# Substitutions in a minibinder against a bacterial excisionase

Target, a bacterial excisionase: MEDILYTVPEVSKLIKTNKTYVYELIKAGLLPVLKLGSYKIRKVSLEEFLSRYEGKDITNPRDIKDISKEEHHENNI

Starting minibinder: SDRELAGMISNLVDYIEESYPDAARALAAAVEPGTRSALVSAIGTLSRSIIRKAFDFFRSMDKRDAELFEELYRES

A model of the two together, with the target as the first chain:
Amino acid sequence: MEDILYTVPEVSKLIKTNKTYVYELIKAGLLPVLKLGSYKIRKVSLEEFLSRYEGKDITNPRDIKDISKEEHHENNI
Amino acid sequence: SDRELAGMISNLVDYIEESYPDAARALAAAVEPGTRSALVSAIGTLSRSIIRKAFDFFRSMDKRDAELFEELYRES
Repeated sequence: MEDILYTVPEVSKLIKTNKTYVYELIKAGLLPVLKLGSYKIRKVSLEEFLSRYEGKDITNPRDIKDISKEEHHENNI
Repeated sequence: SDRELAGMISNLVDYIEESYPDAARALAAAVEPGTRSALVSAIGTLSRSIIRKAFDFFRSMDKRDAELFEELYRES
């Protein structure tokens, strides 16, 4: 059986960011957790989070923005 | 319990590690034995700015953890 829970360091590696940012996601209420001593994140919760915020810029978890703004897309940077 | 305290401090270690690596190391070393006295001692070495950041972190995450951290801080 694959892991069903992740630690915060594991999530940070999985989504290619740092641990501080993962705690900011938790703090903002975007990423649900279980508290089993330290925080644990269910695999399904992480997958749902990624699906929910696809197409969004959540660099600032407290100021969520859409990526697509115009008929031409943001890839032409 | 000591396990509860160690768990909550472990979250703080992860949260501050990038910005305050020396403080994170000191706290992580206290998490290893996980005793209240080790945690209190490590908290006593932290600067005021780190203590404030820790309180902000715990208050935003879990009221119980903020209360427990306050107890540890008062003992340091």

All structures and binding effects described here were computed, not measured in a laboratory.

1. The first trial made E18→D in helix 1 of the starting binder, which had no reliable placement on the target and thus no assignable contacts. The predicted binding outcome, against this first incumbent, was a wash. Shortening the acidic side chain left the placement unresolved.

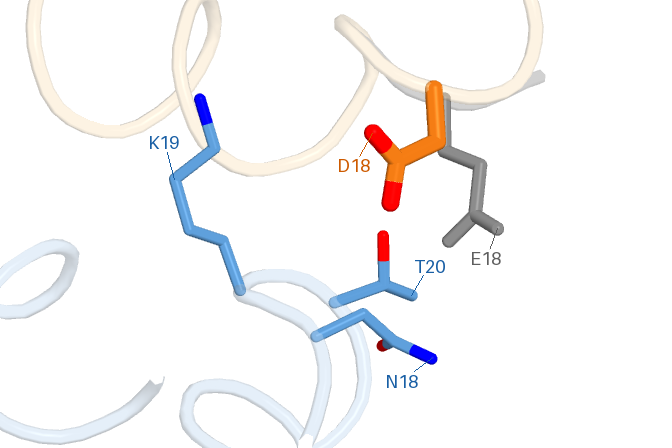
E18→D is shown with target N18, K19 and T20, the old side chain in gray, the new in orange and target residues in blue. Only one of the repeated predictions is pictured each time, with dashes for its possible hydrogen bonds; a bond that most other predictions lack is treated as absent in the text.

2. Y15→V and E17→K were made together in helix 1, where neither old residue had a defined partner. Following these substitutions, the binder was expected to hold the target about as tightly as the incumbent. Binder V15 lay against target Y23, while binder K17 came close to target K19. Repulsion between the lysines may have offset any benefit from the valine.

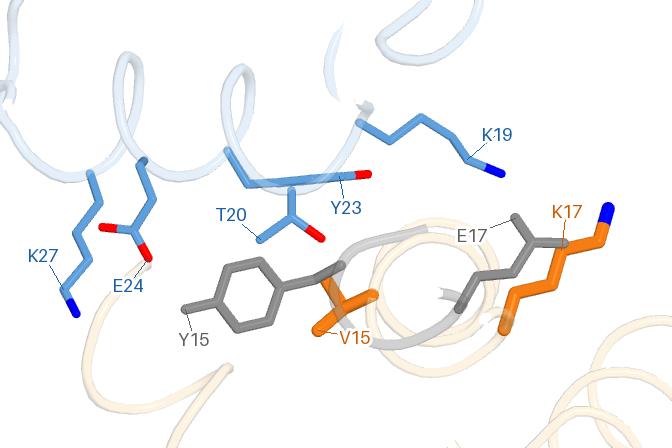
Y15→V and E17→K are shown with target K19, T20, Y23, E24 and K27.

3. D14→M in helix 1 and D65→E in helix 5 replaced two aspartates whose contacts were unresolved. The variant was predicted to bind less avidly than the incumbent. It too lacked a dependable placement, so no contact explained the loss.

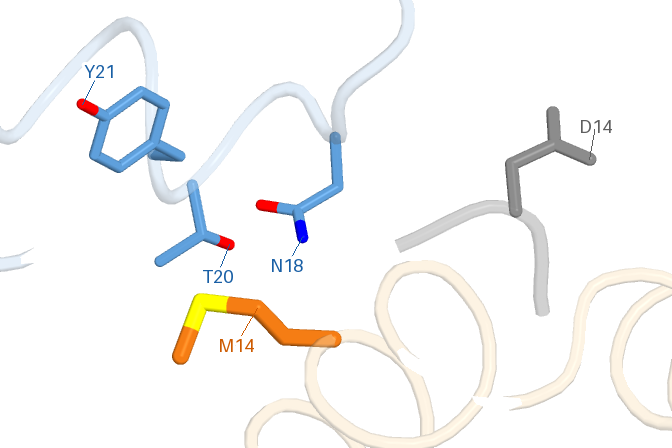
D14→M is shown with target N18, T20 and Y21, the old binder overlaid on the new pose.

4. G7→L in helix 1 was paired with S60→D in helix 4, again at positions without established partners. Modelled against the target, the variant showed essentially no change in affinity. The added bulk and charge left its position uncertain.

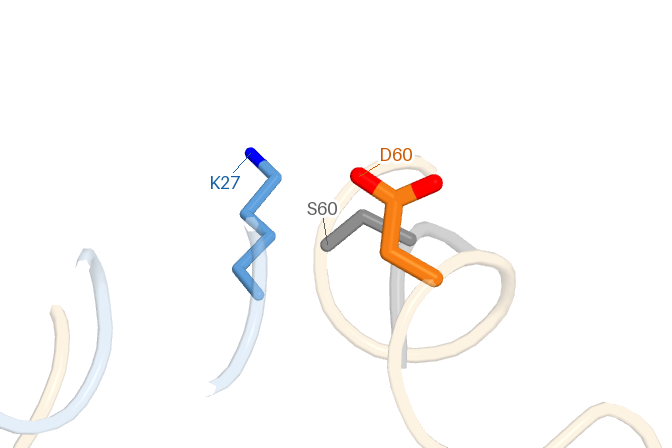
S60→D is shown with target K27.

5. G7→L was then made alone, replacing the same glycine of undetermined contacts. Relative to the incumbent, the computed binding outcome was a wash. Binder L7 only grazed target G37, probably burying too little surface to matter.

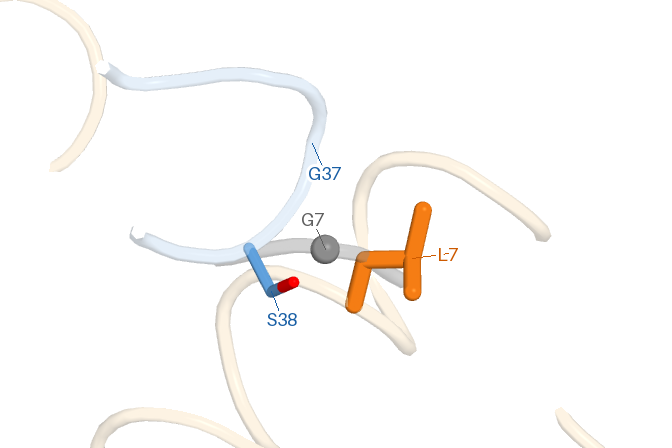
G7→L is shown with target G37 and S38.

6. G7→Y in helix 1 and M61→V in helix 4 altered two residues with no settled contacts. After these substitutions, predicted binding was about as tight as before. No trustworthy arrangement emerged, and the starting design remained the incumbent.

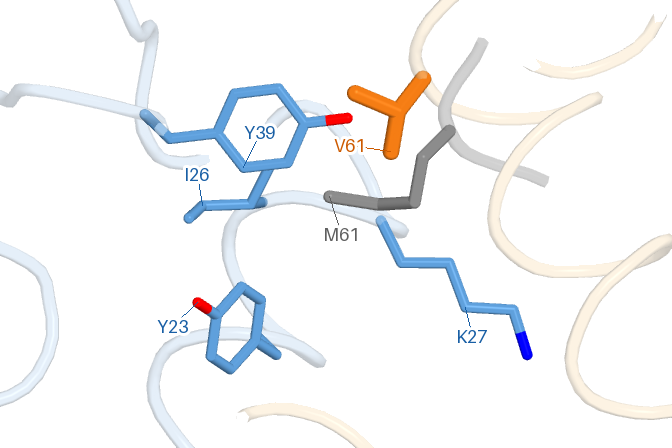
M61→V is shown with target Y23, I26, K27 and Y39.

7. Y15→I exchanged a helix 1 tyrosine, which had no defined partner, for a branched aliphatic residue. The variant was predicted to bind far more avidly than the incumbent and took its place. The binder now had a defined position, with its I15 resting on target Y23. A compact nonpolar side chain probably fitted beside that ring better than a second bulky tyrosine did.

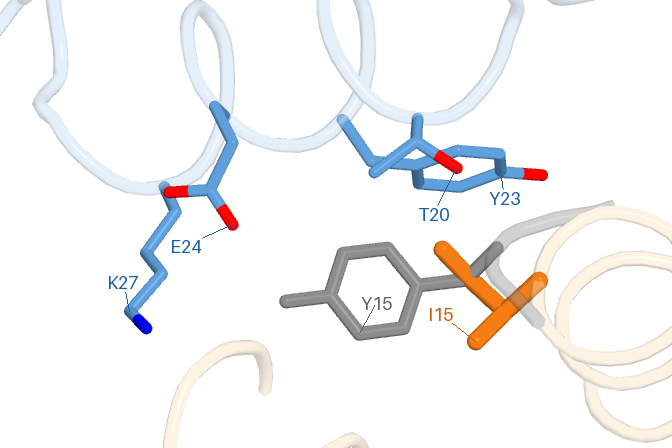
Y15→I is shown with target T20, Y23, E24 and K27.

8. N11→M replaced a helix 1 asparagine that hydrogen-bonded to target Y23 and lay against target Y23, S38 and Y39. The variant showed a gain in computed affinity and became the incumbent. Binder M11 lost the hydrogen bond but kept the same neighbors. Its flexible side chain may have covered the target tyrosines well enough to outweigh the loss of a neutral amide's bond.

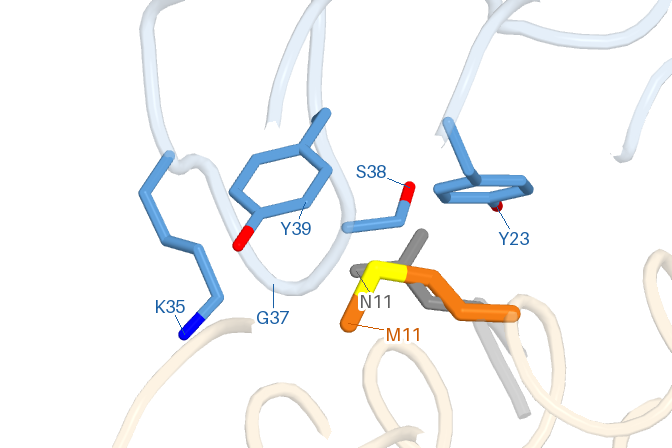
N11→M is shown with target Y23, K35, G37, S38 and Y39.

9. F57→Y and M61→R changed helix 4, where binder F57 leaned on target Y23 and binder M61 on target I26, K27 and Y39. The predicted binding outcome, compared with the incumbent, was a large loss. The binder could no longer be placed reliably. Both substitutions added polarity to largely nonpolar contacts, and arginine may also have been repelled by target K27, but their effects were not separated.

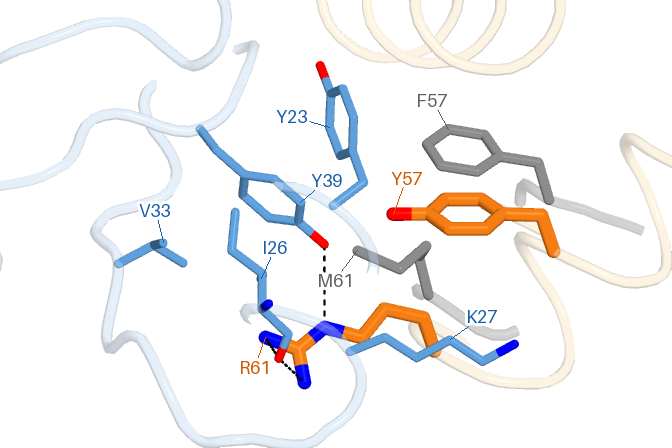
F57→Y and M61→R are shown with target Y23, I26, K27, V33 and Y39.

10. I15→Y restored the original residue where the binder's isoleucine met target Y23. Following the substitution, the binder was expected to hold the target far less tightly than the incumbent. Binder Y15 still touched target Y23, but the binder shifted, suggesting that the larger ring did not fit the previous arrangement.

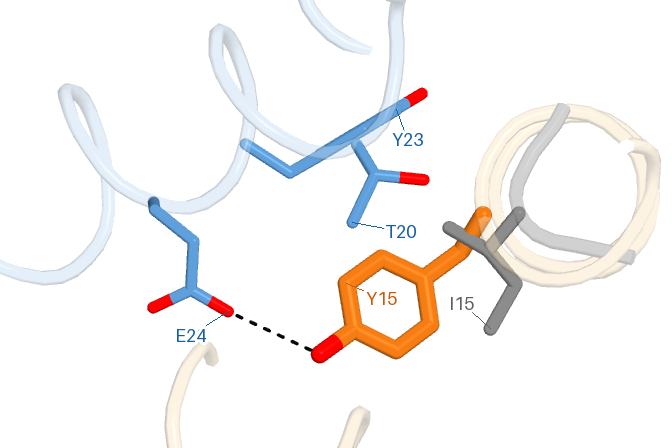
I15→Y is shown with target T20, Y23 and E24.

11. D14→N neutralized a helix 1 aspartate that sat against target P9, K19 and Y23, forming a salt bridge to the lysine and a hydrogen bond to the tyrosine. The variant was predicted to bind far less avidly than the incumbent. Its placement became uncertain. Because asparagine is nearly the same size as aspartate, the charged carboxylate was probably what mattered.

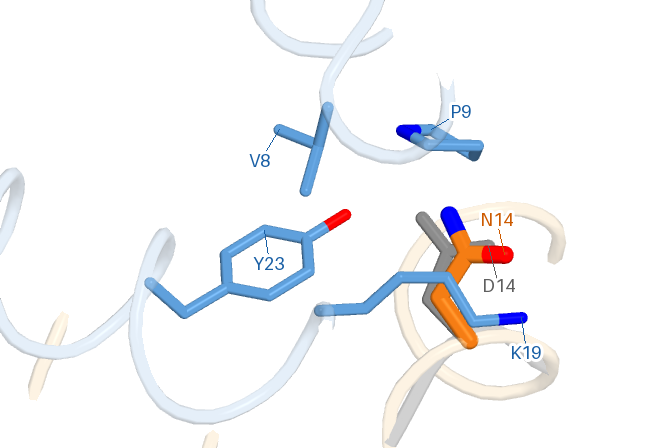
D14→N is shown with target V8, P9, K19 and Y23, the variant overlaid on the earlier design's pose.

12. M8→Y and E17→Q were combined in helix 1, where binder M8 brushed target G37 and binder E17 formed a salt bridge with target K19. The variant showed a large loss in modelled affinity relative to the incumbent. Binder Y8 remained in marginal contact with target G37, and binder Q17 scarcely reached target K19. The missing salt bridge was the likelier cause, although the tyrosine could have contributed.

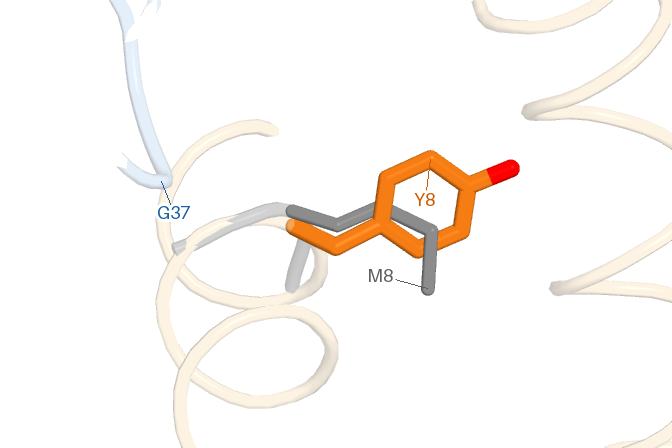
M8→Y is shown with target G37.

13. K53→E reversed the charge of a helix 4 residue with no persistent target contact. The predicted binding outcome was a wash, and the incumbent stayed. Binder E53 found no lasting partner either, so the position was probably too remote for its charge to count.

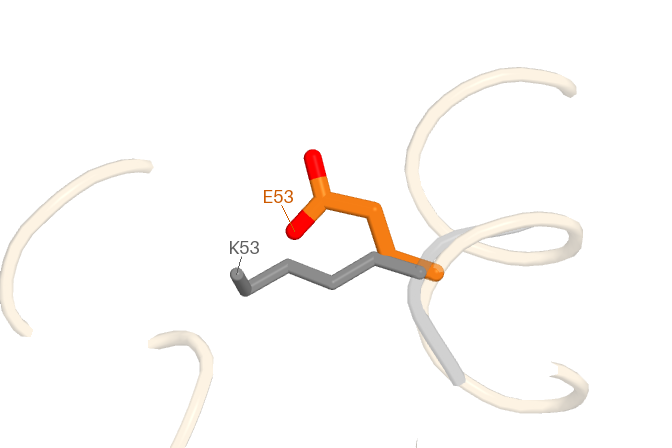
K53→E is shown with no target residue near enough to be drawn.

14. E17→I put a nonpolar side chain in place of the binder glutamate paired with target K19. After this substitution, the binder was expected to hold the target far less tightly than the incumbent. It no longer had a well-defined position. Isoleucine cannot form a salt bridge, and neither the lysine nor the glutamine tried here could pair with target K19 in that way, which pointed to a need for negative charge.

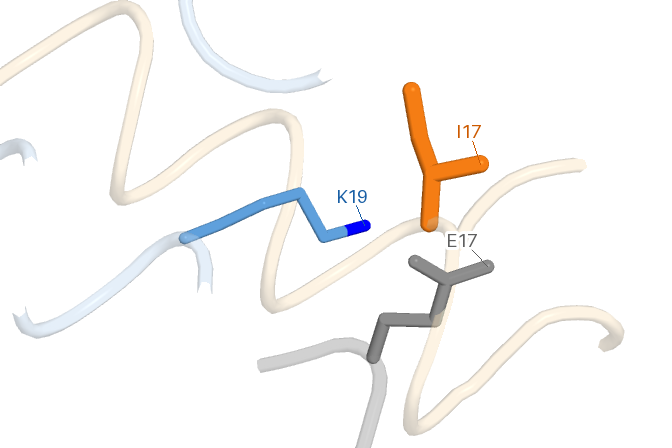
E17→I is shown with target K19, the variant overlaid on the earlier design's pose.

15. M11→D in helix 1 was combined with K63→P in helix 5. Binder M11 had rested on target Y23, S38 and Y39, whereas binder K63 had no regular partner. The variant was predicted to bind more avidly than the incumbent and replaced it. Binder D11 kept those neighbors and added hydrogen bonds to target Y23 and the backbone of target Y39, while binder P63 made no lasting contact. The backbone bond, seen with neither asparagine nor methionine, plausibly explained the gain, but an effect of proline on the binder's shape could not be excluded.

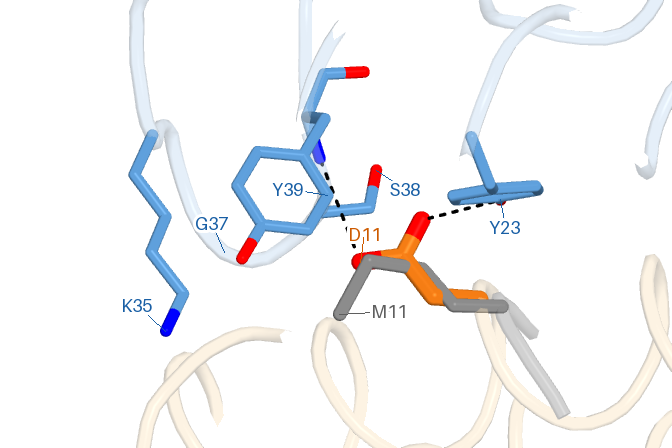
M11→D is shown with target Y23, K35, G37, S38 and Y39.

16. I15→Y was made in the new incumbent, whose isoleucine still lay on target Y23. The variant showed a large loss in computed affinity. This time no reliable placement remained, suggesting that tyrosine fitted poorly whether binder position 11 held methionine or aspartate.

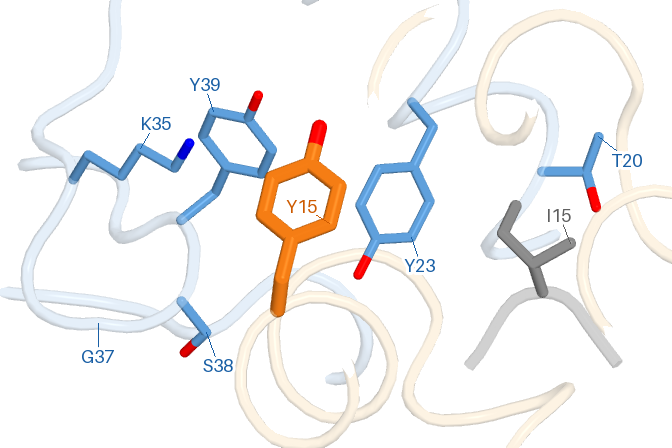
I15→Y is shown with target T20, Y23, K35, G37, S38 and Y39, the variant overlaid on the earlier design's pose.

The best design came from trial 15. It differed from the start by N11→D, Y15→I and K63→P and was predicted to bind far better, with a confidently modelled interface.

Final minibinder: SDRELAGMISDLVDIIEESYPDAARALAAAVEPGTRSALVSAIGTLSRSIIRKAFDFFRSMDPRDAELFEELYRES

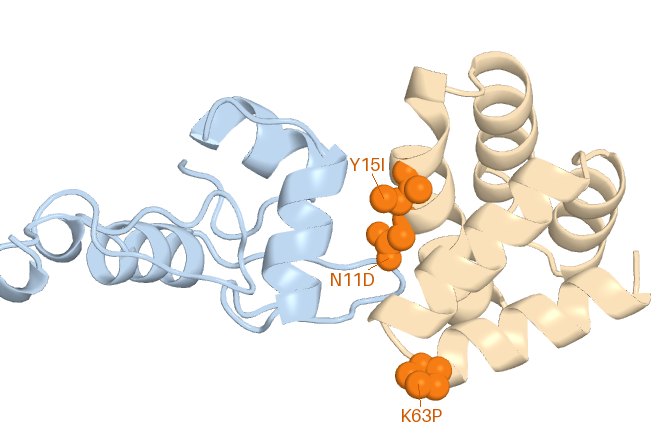
The whole final complex is shown with the target in pale blue, the binder in pale orange and the side chains that differ from the start as orange spheres.

The predictions favored a binder that surrounded target Y23 and offered negative charge near target K19. In binder helix 1, this meant a compact nonpolar residue, isoleucine, at position 15, an aspartate at 14 hydrogen-bonded to target Y23, and a glutamate at 17 paired with target K19. At binder position 11, methionine improved on asparagine, and aspartate, tested only alongside P63, did better still while reaching the backbone of target Y39.

Elsewhere in the final model, binder F57 met target Y23, and binder M61 lay against target Y23, I26, K27 and Y39, consistent with a preference for nonpolar side chains at both positions. Binder S60 touched target K27, and binder D62 and D65 formed salt bridges with target K35, though none of these positions was tested alone. The predictions argued against tyrosine at binder position 15, removing the charge at 14 or 17, and making 57 and 61 more polar together.